# A nanobody against a globin, one mutant at a time

The starting design was a nanobody that lay across the helices of a globin domain-containing protein from the IRL clade.

Target: MVCFTEEQEYLVNSSWETFKKNIPQLSIYFYTLILEKVPDAKDMFSFLKNIDGIPHNNSTLEAHAELIFEMTRDSAVQLRAKGKVDVADDVTLEYLGSVHVQKGVIDLHFMVFKEAMLKTIKKAVEDKWSEELDCAWGKAYDELAAAIKKAMGWL

Starting nanobody: QVQLVESGGGLVQAGGSLRLSCAASRSSFIFRLMGWYRQAPGKQRELVADINRNGRSNYADSVKGRFTIARDNAKNTAYLQMNSLKPEDTAVYYCNALGPGIFGLYLWGQGTQVTVSS

Structure prediction before any mutation:
């Protein structure tokens, strides 16, 4: 079963462009979903620490959502082009892995982020949503997450 | 290790100018967001300016029109041009950048002192 066809890459790229047009509102929705599932995750986000609720018009929050979604979209492009995902150069990847371990990231956090991402894309594209689009984003995210988990020293 | 290294701080008279630079070491990762915060003695660290990868910038009201942020993605470097400096701009200026972590992990520089004398 192939999740990364040419059509799947097109679906991810086009929905990514739709997401970018409404990052302020979609980023708030994204973090709302995460905090509903894992309220304690609030302390893991620098832009949510010591702030009541989820801030509006916050460039840090918007940049973080853009980072996660674009890295996942880039993973889809890489999977289609070369069959693997490279997150960053070796120096940056070592740093990324060590800090995620230091922050106490566990598998639950990756799962909750995935769920929130998929629901956010569904909200962004509305009636253009499809199971193929959902599978494509999910597979791209899983490969990105696997690369990060490997850098953390997990299986 | 990836580090942010600031330069360009110093002592300047009111009305003068300084240009701060912030370079990332040993990384080809293009940060989505780079910026500058400042902290005066006894005060909380506050955002001065930030700029995303596409060049969209945001400024604190207190510096709008006087400060300009820019970046060079090829050099992975951000610049803060500070004109018409006032004594209340005196602070330690910290560069920051949004790292590649999925949990909002920021890289911070060690800070550079800017002192504006009257």
């Amino acid at each position: 079963m192939v999740c990364f066809t040419e059509e799947q890459e097109y679906l991810v790229n086009s929905s990514w462009e739709t997401f970018k047009k409404n990052i302020p509102q979609l980023s708030i929705y994204f973090y709302t979903l995460i905090l509903e599932k894992v309220p304690d995750a609030k302390d893991m986000f620098s832009f949510l620490k010591n702030i009541d609720g989820i801030p509006h018009n916050n460039s840090t929050l918007e940049a973080h959502a853009e980072l996660i979604f674009e890295m996942t979209r880039d993973s889809a492009v890489q999977l289609r082009a070369k069959g693997k995902v490279d997150v960053a150069d070796d120096v940056t990847l070592e740093y990324l892995g060590s800090v995620h371990v230091q922050k106490g990231v566990i598998d639950l956090h990756f799962m909750v982020f995935k769920e929130a991402m998929l629901k956010t894309i569904k909200k962004a594209v509305e009636d253009k949503w499809s199971e193929e689009l959902d599978c494509a984003w999910g597979k791209a995210y899983d490969e990105l997450a696997a690369a990060i988990k490997k850098a953390m020293g997990w299986l | 290790q990836v580090q942010l290294v600031e330069s360009g701080g110093g002592l300047v008279q009111a009305g003068g100018s300084l240009r701060l630079s912030c370079a990332a070491s040993r990384s080809s990762f293009i940060f989505r967001l780079m910026g500058w915060y400042r902290q005066a003695p006894g005060k909380q660290r506050e955002l001065v300016a930030d700029i995303n990868r596409n060049g969209r910038s945001n400024y604190a009201d207190s510096v709008k029109g006087r400060f300009t942020i820019a970046r060079d993605n090829a050099k992975n470097t951000a610049y803060l041009q500070m004109n018409s400096l006032k004594p209340e701009d005196t602070a330690v200026y910290y560069c920051n950048a949004l790292g590649p972590g999925i949990f909002g992990l920021y890289l911070w520089g060690q800070g550079t002192q800017v002192t504006v004398s009257s």

Numbering runs sequentially along each chain, with no antibody scheme. Every structure and binding outcome here is a prediction, unsupported by experimental measurement.

The nanobody's CDR3 loop set Ile102 against target Phe110, and Phe103 among target Met44, His100, Val105, His109 and Phe113. In CDR1 and CDR2, Arg32 and Arg53 formed salt bridges with target Glu70, while Asp50 hydrogen-bonded to target Ser59. Each mutant of the nanobody was compared with the baseline, the best design up to that point.

## The rim and the acidic helix

The first mutant changed serine 28 to lysine and tyrosine 106 to leucine, and predicted affinity rose sharply. Position 28 kept only its backbone hydrogen bond to target Asp89, and Leu106 merely grazed target Ser46 and Thr60, where tyrosine had rested on Thr60. Nearby, binder Phe29 and Leu33 found new packing, but these contacts hardly explained so large a gain. This became the baseline.

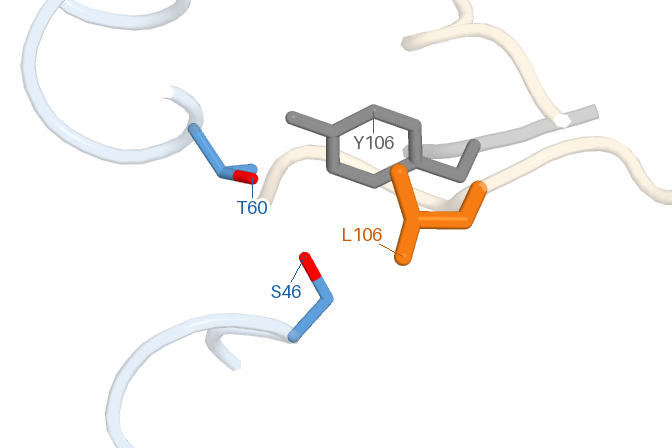
Tyrosine 106 to leucine beside target Ser46 and Thr60, with the old side chain gray, the new one orange and target residues blue. Only one of the repeated predictions is pictured each time, with dashes for its possible hydrogen bonds; some don't hold up in repeat predictions, and the text doesn't count them.

Arginine 32 to alanine, with arginine 53 to tyrosine, gave a better predicted binder. Salt bridges to target Glu66 and Glu70 disappeared, but Ala32 sat against target Ala63 and Leu67, and binder Ile30 also reached Leu67. Close nonpolar packing may have been worth more than exposed charge pairs. Both mutations were carried forward.

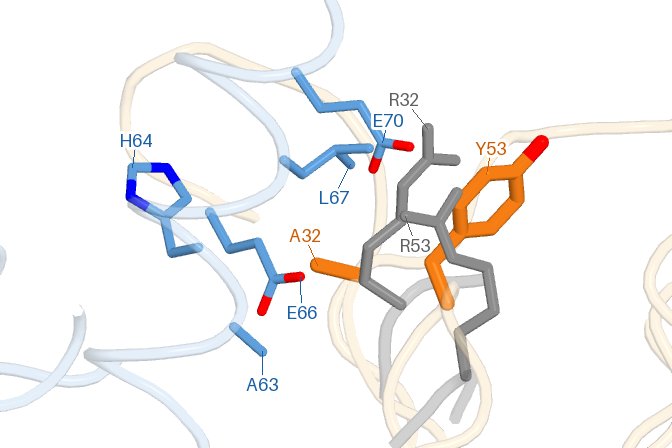
Arginine 32 to alanine and arginine 53 to tyrosine, with target Ala63, Glu66, Leu67 and Glu70.

## The CDR3 pocket and its CDR1 flank

With isoleucine 30 to glycine and glycine 101 to alanine, predicted binding was weaker. Ala101 preserved the backbone hydrogen bond to target His64, whereas Gly30 had no side chain to cover target Leu67, a plausible cost.

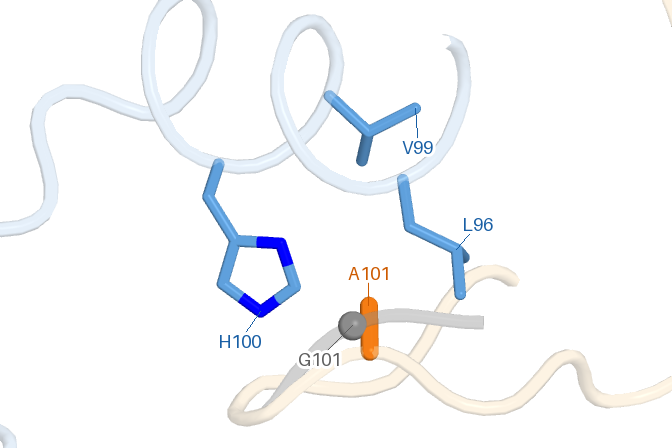
Glycine 101 to alanine near target Leu96, Val99 and His100.

Phenylalanine 103 to histidine, plus leucine 106 to lysine, made predicted affinity fall steeply. Phenylalanine had filled a pocket lined by target Ala41, Met44, Phe45, Val105, His109 and Phe113. The more polar histidine touched only target Val99 and Lys103, while Lys106 lost contact with target Ser46. Vacating that largely hydrophobic pocket probably mattered.

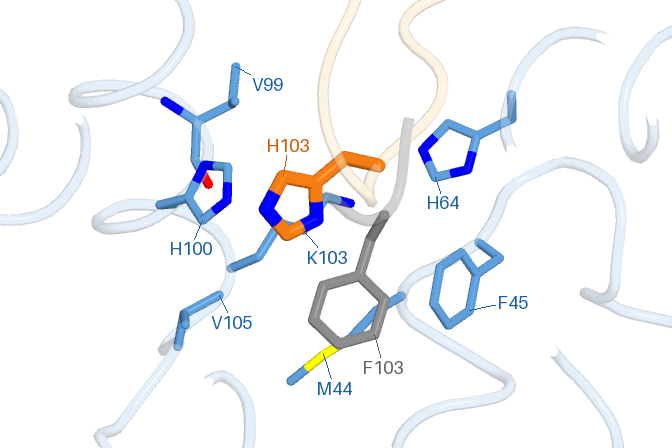
Phenylalanine 103 to histidine among target Met44, Phe45, Val99 and Lys103.

Changing phenylalanine 29 to leucine and glycine 104 to glutamine produced a much poorer predicted binder. Leu29 still met target Thr92 and Tyr95. Gln104 gained a hydrogen bond to target His64 but gave up glycine's backbone bond to target Ser46, suggesting that a side chain here displaced the loop.

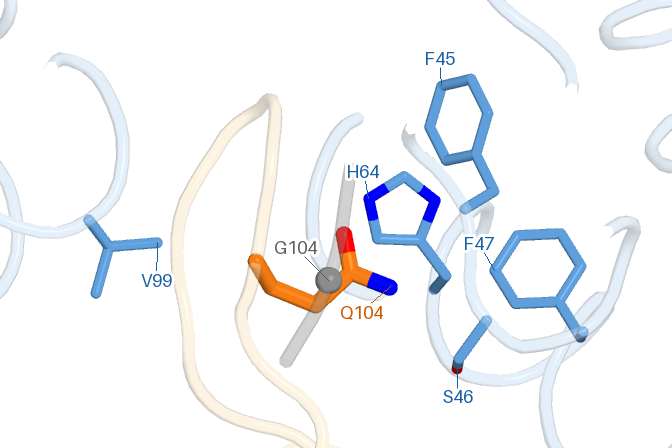
Glycine 104 to glutamine near target Ser46 and His64.

Isoleucine 30 to phenylalanine, paired with phenylalanine 103 to leucine, was expected to reduce affinity greatly. The complex could not be modelled reliably, so the new contacts were unknown. The original residues had covered target Leu67 and filled the pocket.

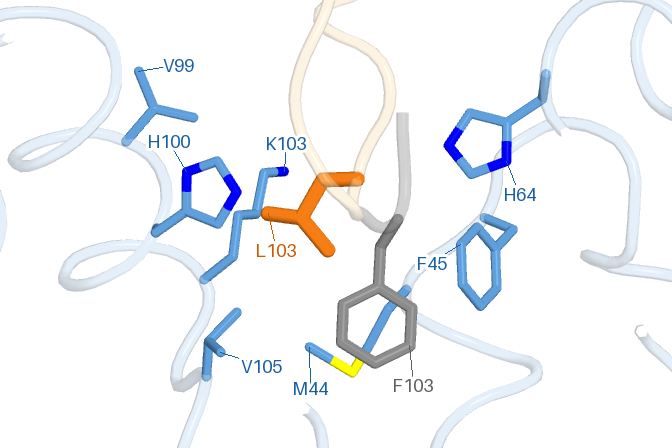
Phenylalanine 103 to leucine, with target Met44, Phe45 and Val105.

For isoleucine 30 to threonine, glycine 101 to proline and leucine 105 to methionine, predicted binding was far weaker, again without a trustworthy arrangement. Proline restricts the backbone and lacks an amide hydrogen, so it may have disturbed the bond to target His64, though the other mutations could also have contributed.

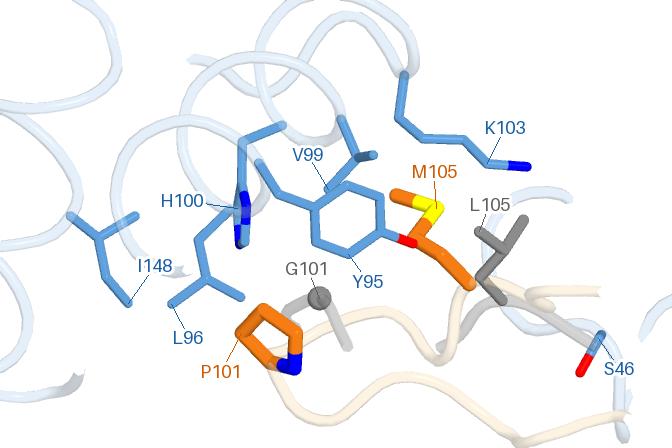
Glycine 101 to proline and leucine 105 to methionine, near target Tyr95, Val99 and His100.

The next mutant combined phenylalanine 29 to leucine, asparagine 52 to tyrosine and glycine 104 to leucine, and predicted affinity dropped heavily. Its placement was uncertain. Asn52 and Gly104 had hydrogen-bonded to target Glu66 and Ser46, respectively, and added bulk may have suited neither spot. Both mutants at 104 also carried Leu29, however, leaving the cause unresolved.

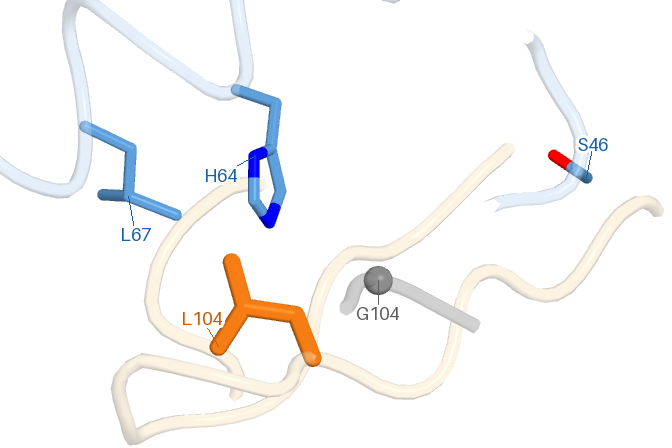
Glycine 104 to leucine, with target Ser46, His64 and Leu67.

Phenylalanine 103 to leucine returned alongside leucine 106 to asparagine, giving a far poorer predicted binder with no dependable binding geometry. Leu106 had rested on target Ser46. A second loss with Leu103 suggested that hydrophobicity alone could not substitute for the ring.

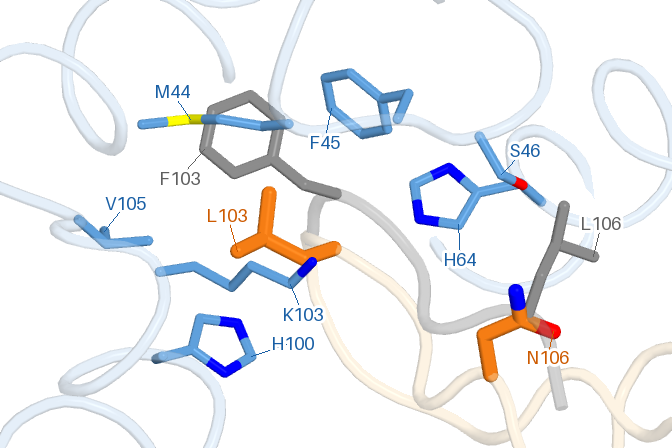
Phenylalanine 103 to leucine and leucine 106 to asparagine, near target Met44, Phe45 and Ser46.

## Around target Ser59 and the histidines

Isoleucine 30 to valine, aspartate 50 to tyrosine and arginine 56 to tyrosine together weakened predicted binding substantially. Val30 still touched target Leu67, and position 56 remained out of steady contact. Tyr50 traded a hydrogen bond with target Ser59 for packing, while binder Asn52 and Asn54 lost their bonds to target Glu66 and Glu70. The larger ring may have shifted CDR2.

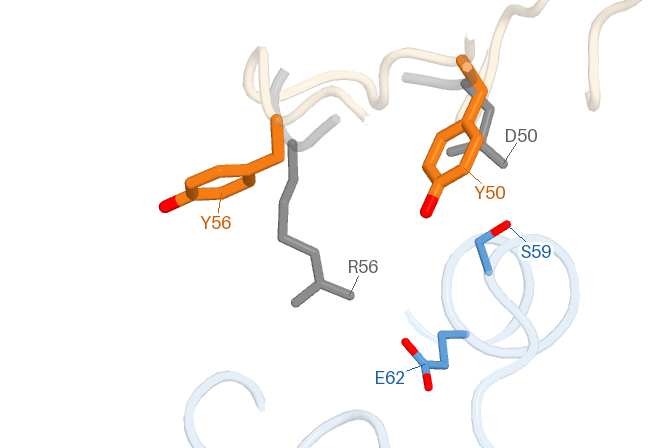
Aspartate 50 to tyrosine and arginine 56 to tyrosine, with target Ser59 and Glu62.

Predicted affinity rose with phenylalanine 29 to isoleucine and isoleucine 102 to leucine. Ile29 kept the packing on target Thr92 and Tyr95. Leu102 retained backbone bonds to target His64 and His100, and exchanged target Val105 for His109 and Phe110. Branching farther from the backbone may have fitted that recess better. This pair entered the baseline.

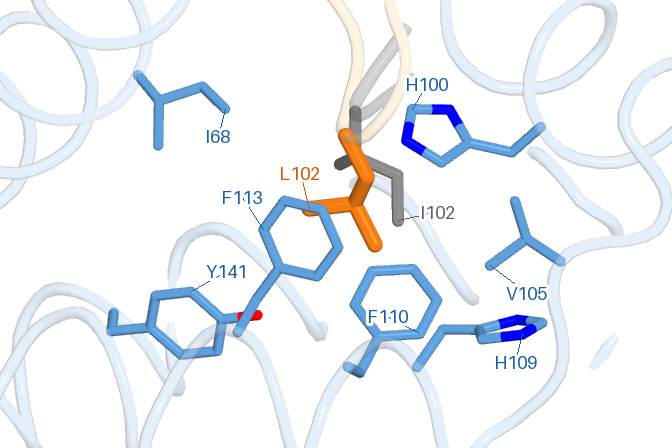
Isoleucine 102 to leucine among target His100, His109, Phe110 and Phe113.

Isoleucine 30 to phenylalanine, aspartate 50 to serine and glycine 101 to leucine caused a large fall in predicted affinity. Phe30 only brushed target Leu67, and Ser50 lost the hydrogen bond to target Ser59. Leu101 added packing on target Val99 and His100, but neighboring CDR3 residues lost contacts, perhaps through crowding.

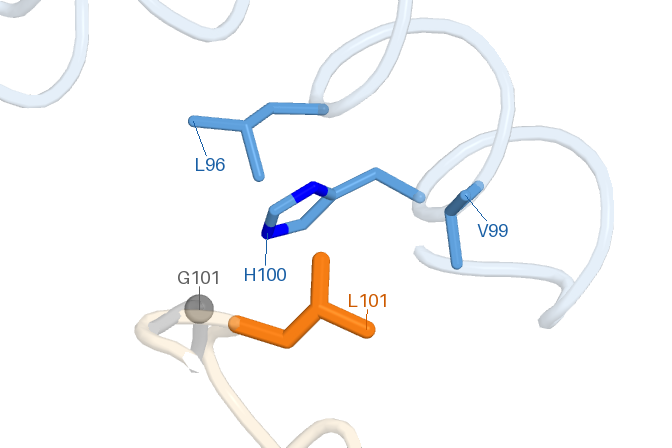
Glycine 101 to leucine beside target Leu96, Val99 and His100.

## From the pocket to the edges

Asparagine 54 to leucine, with leucine 105 to aspartate, left predicted binding essentially unchanged. Leu54 gave up a hydrogen bond to target Glu66, while Asp105 gained one to target Tyr95 and stayed against Val99. These effects may have cancelled, and the baseline stood.

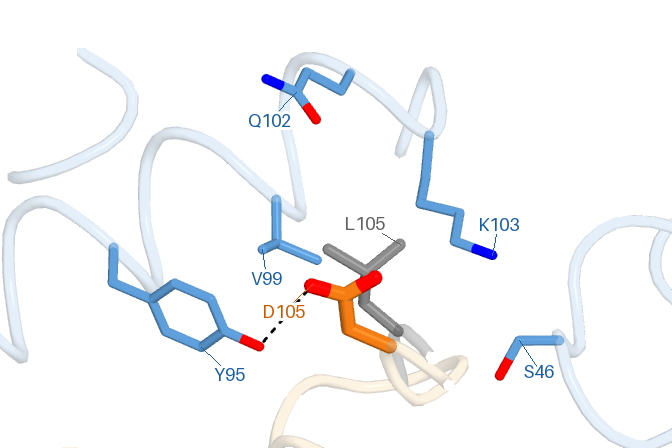
Leucine 105 to aspartate near target Tyr95 and Val99.

Glycine 101 to phenylalanine and leucine 102 to tryptophan were expected to reduce affinity. Yet Phe101 added packing around target Val99, and Trp102 reached target Ile68, Leu144 and Ile148 and hydrogen-bonded to Tyr141. Binder Pro100 came off target Tyr95, so accommodating the rings may have cost more than their contacts returned.

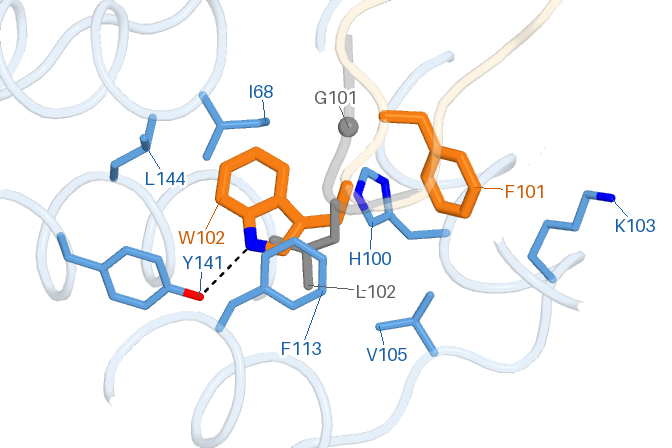
Leucine 102 to tryptophan and glycine 101 to phenylalanine, with target Ile68, His100, Tyr141 and Leu144.

Phenylalanine 103 to alanine, with leucine 105 to phenylalanine, yielded a poorer predicted binder. Ala103 left the pocket lining and touched target His100 and Lys103, while Phe105 spread over target Val99, Gln102 and Lys103. That packing and new backbone bonds from binder Gly104 may explain why the loss was milder than in the other mutants at 103.

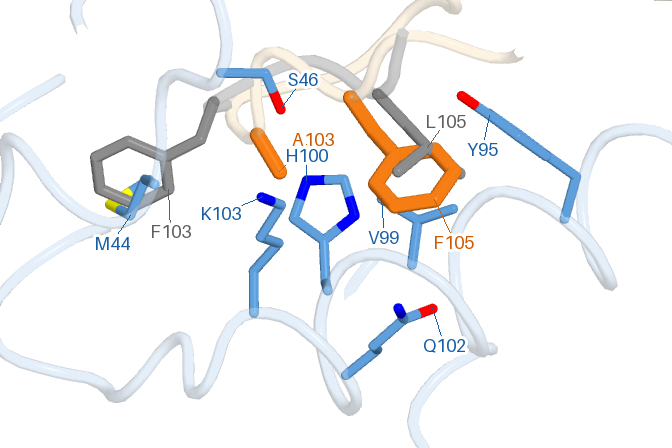
Phenylalanine 103 to alanine and leucine 105 to phenylalanine, near target Met44, Val99, His100 and Lys103.

With lysine 28 to glycine, asparagine 52 to serine and asparagine 54 to leucine, predicted binding was stronger. Gly28 surrendered a salt bridge to target Asp89. Ser52 hydrogen-bonded to target Glu66, Leu54 packed on target Trp16, Glu66 and Glu70, and binder Arg56 formed a salt bridge with target Glu62. Leu54 had made little contact in its earlier mutant, so the smaller Ser52 may have let CDR2 settle closer. All three were kept.

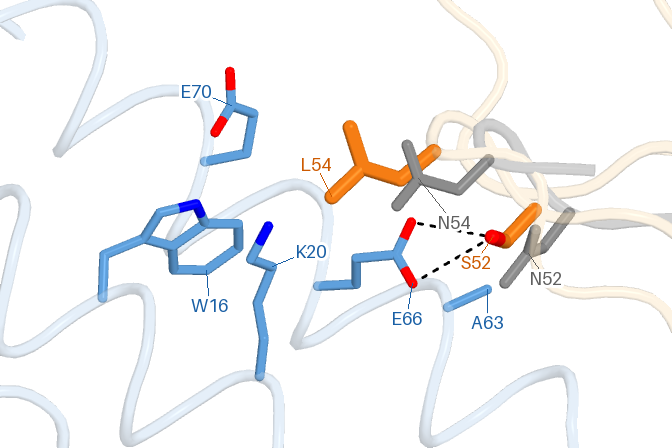
Asparagine 54 to leucine and asparagine 52 to serine, with target Trp16, Glu66 and Glu70.

## The whole interface

That mutant was the best overall, a far better predicted binder than the start, with a confidently modelled interface.

Final nanobody: QVQLVESGGGLVQAGGSLRLSCAASRSGIIFALMGWYRQAPGKQRELVADISYLGRSNYADSVKGRFTIARDNAKNTAYLQMNSLKPEDTAVYYCNALGPGLFGLLLWGQGTQVTVSS

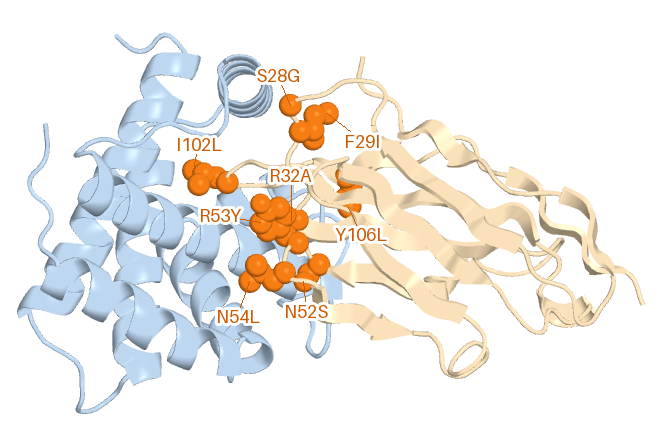
The final complex, with the target pale blue, the binder pale orange and side chains that differ from the start as orange spheres.

Because mutations always came in groups, preferences at single positions remain inferences. In CDR3, the predictions favor an aromatic Phe103 in the target's hydrophobic pocket and a medium-sized Leu102 against target Phe110 and Phe113. Flanking glycines at 101 and 104 bond through their backbones to target His64 and Ser46, with Leu106 also resting on Ser46.

In CDR1, they favor aliphatic residues: Ile29 on target Tyr95, and Ile30 and a small Ala32 on target Leu67. In CDR2, they favor Asp50 and Ser52 as compact hydrogen-bond partners for target Ser59 and Glu66, Leu54 against target Trp16, and Arg56 by target Glu62.

They argue against replacing Phe103, Ile30 or Asp50, adding side chains at 101 or 104, or preserving every salt bridge at the expense of a close fit.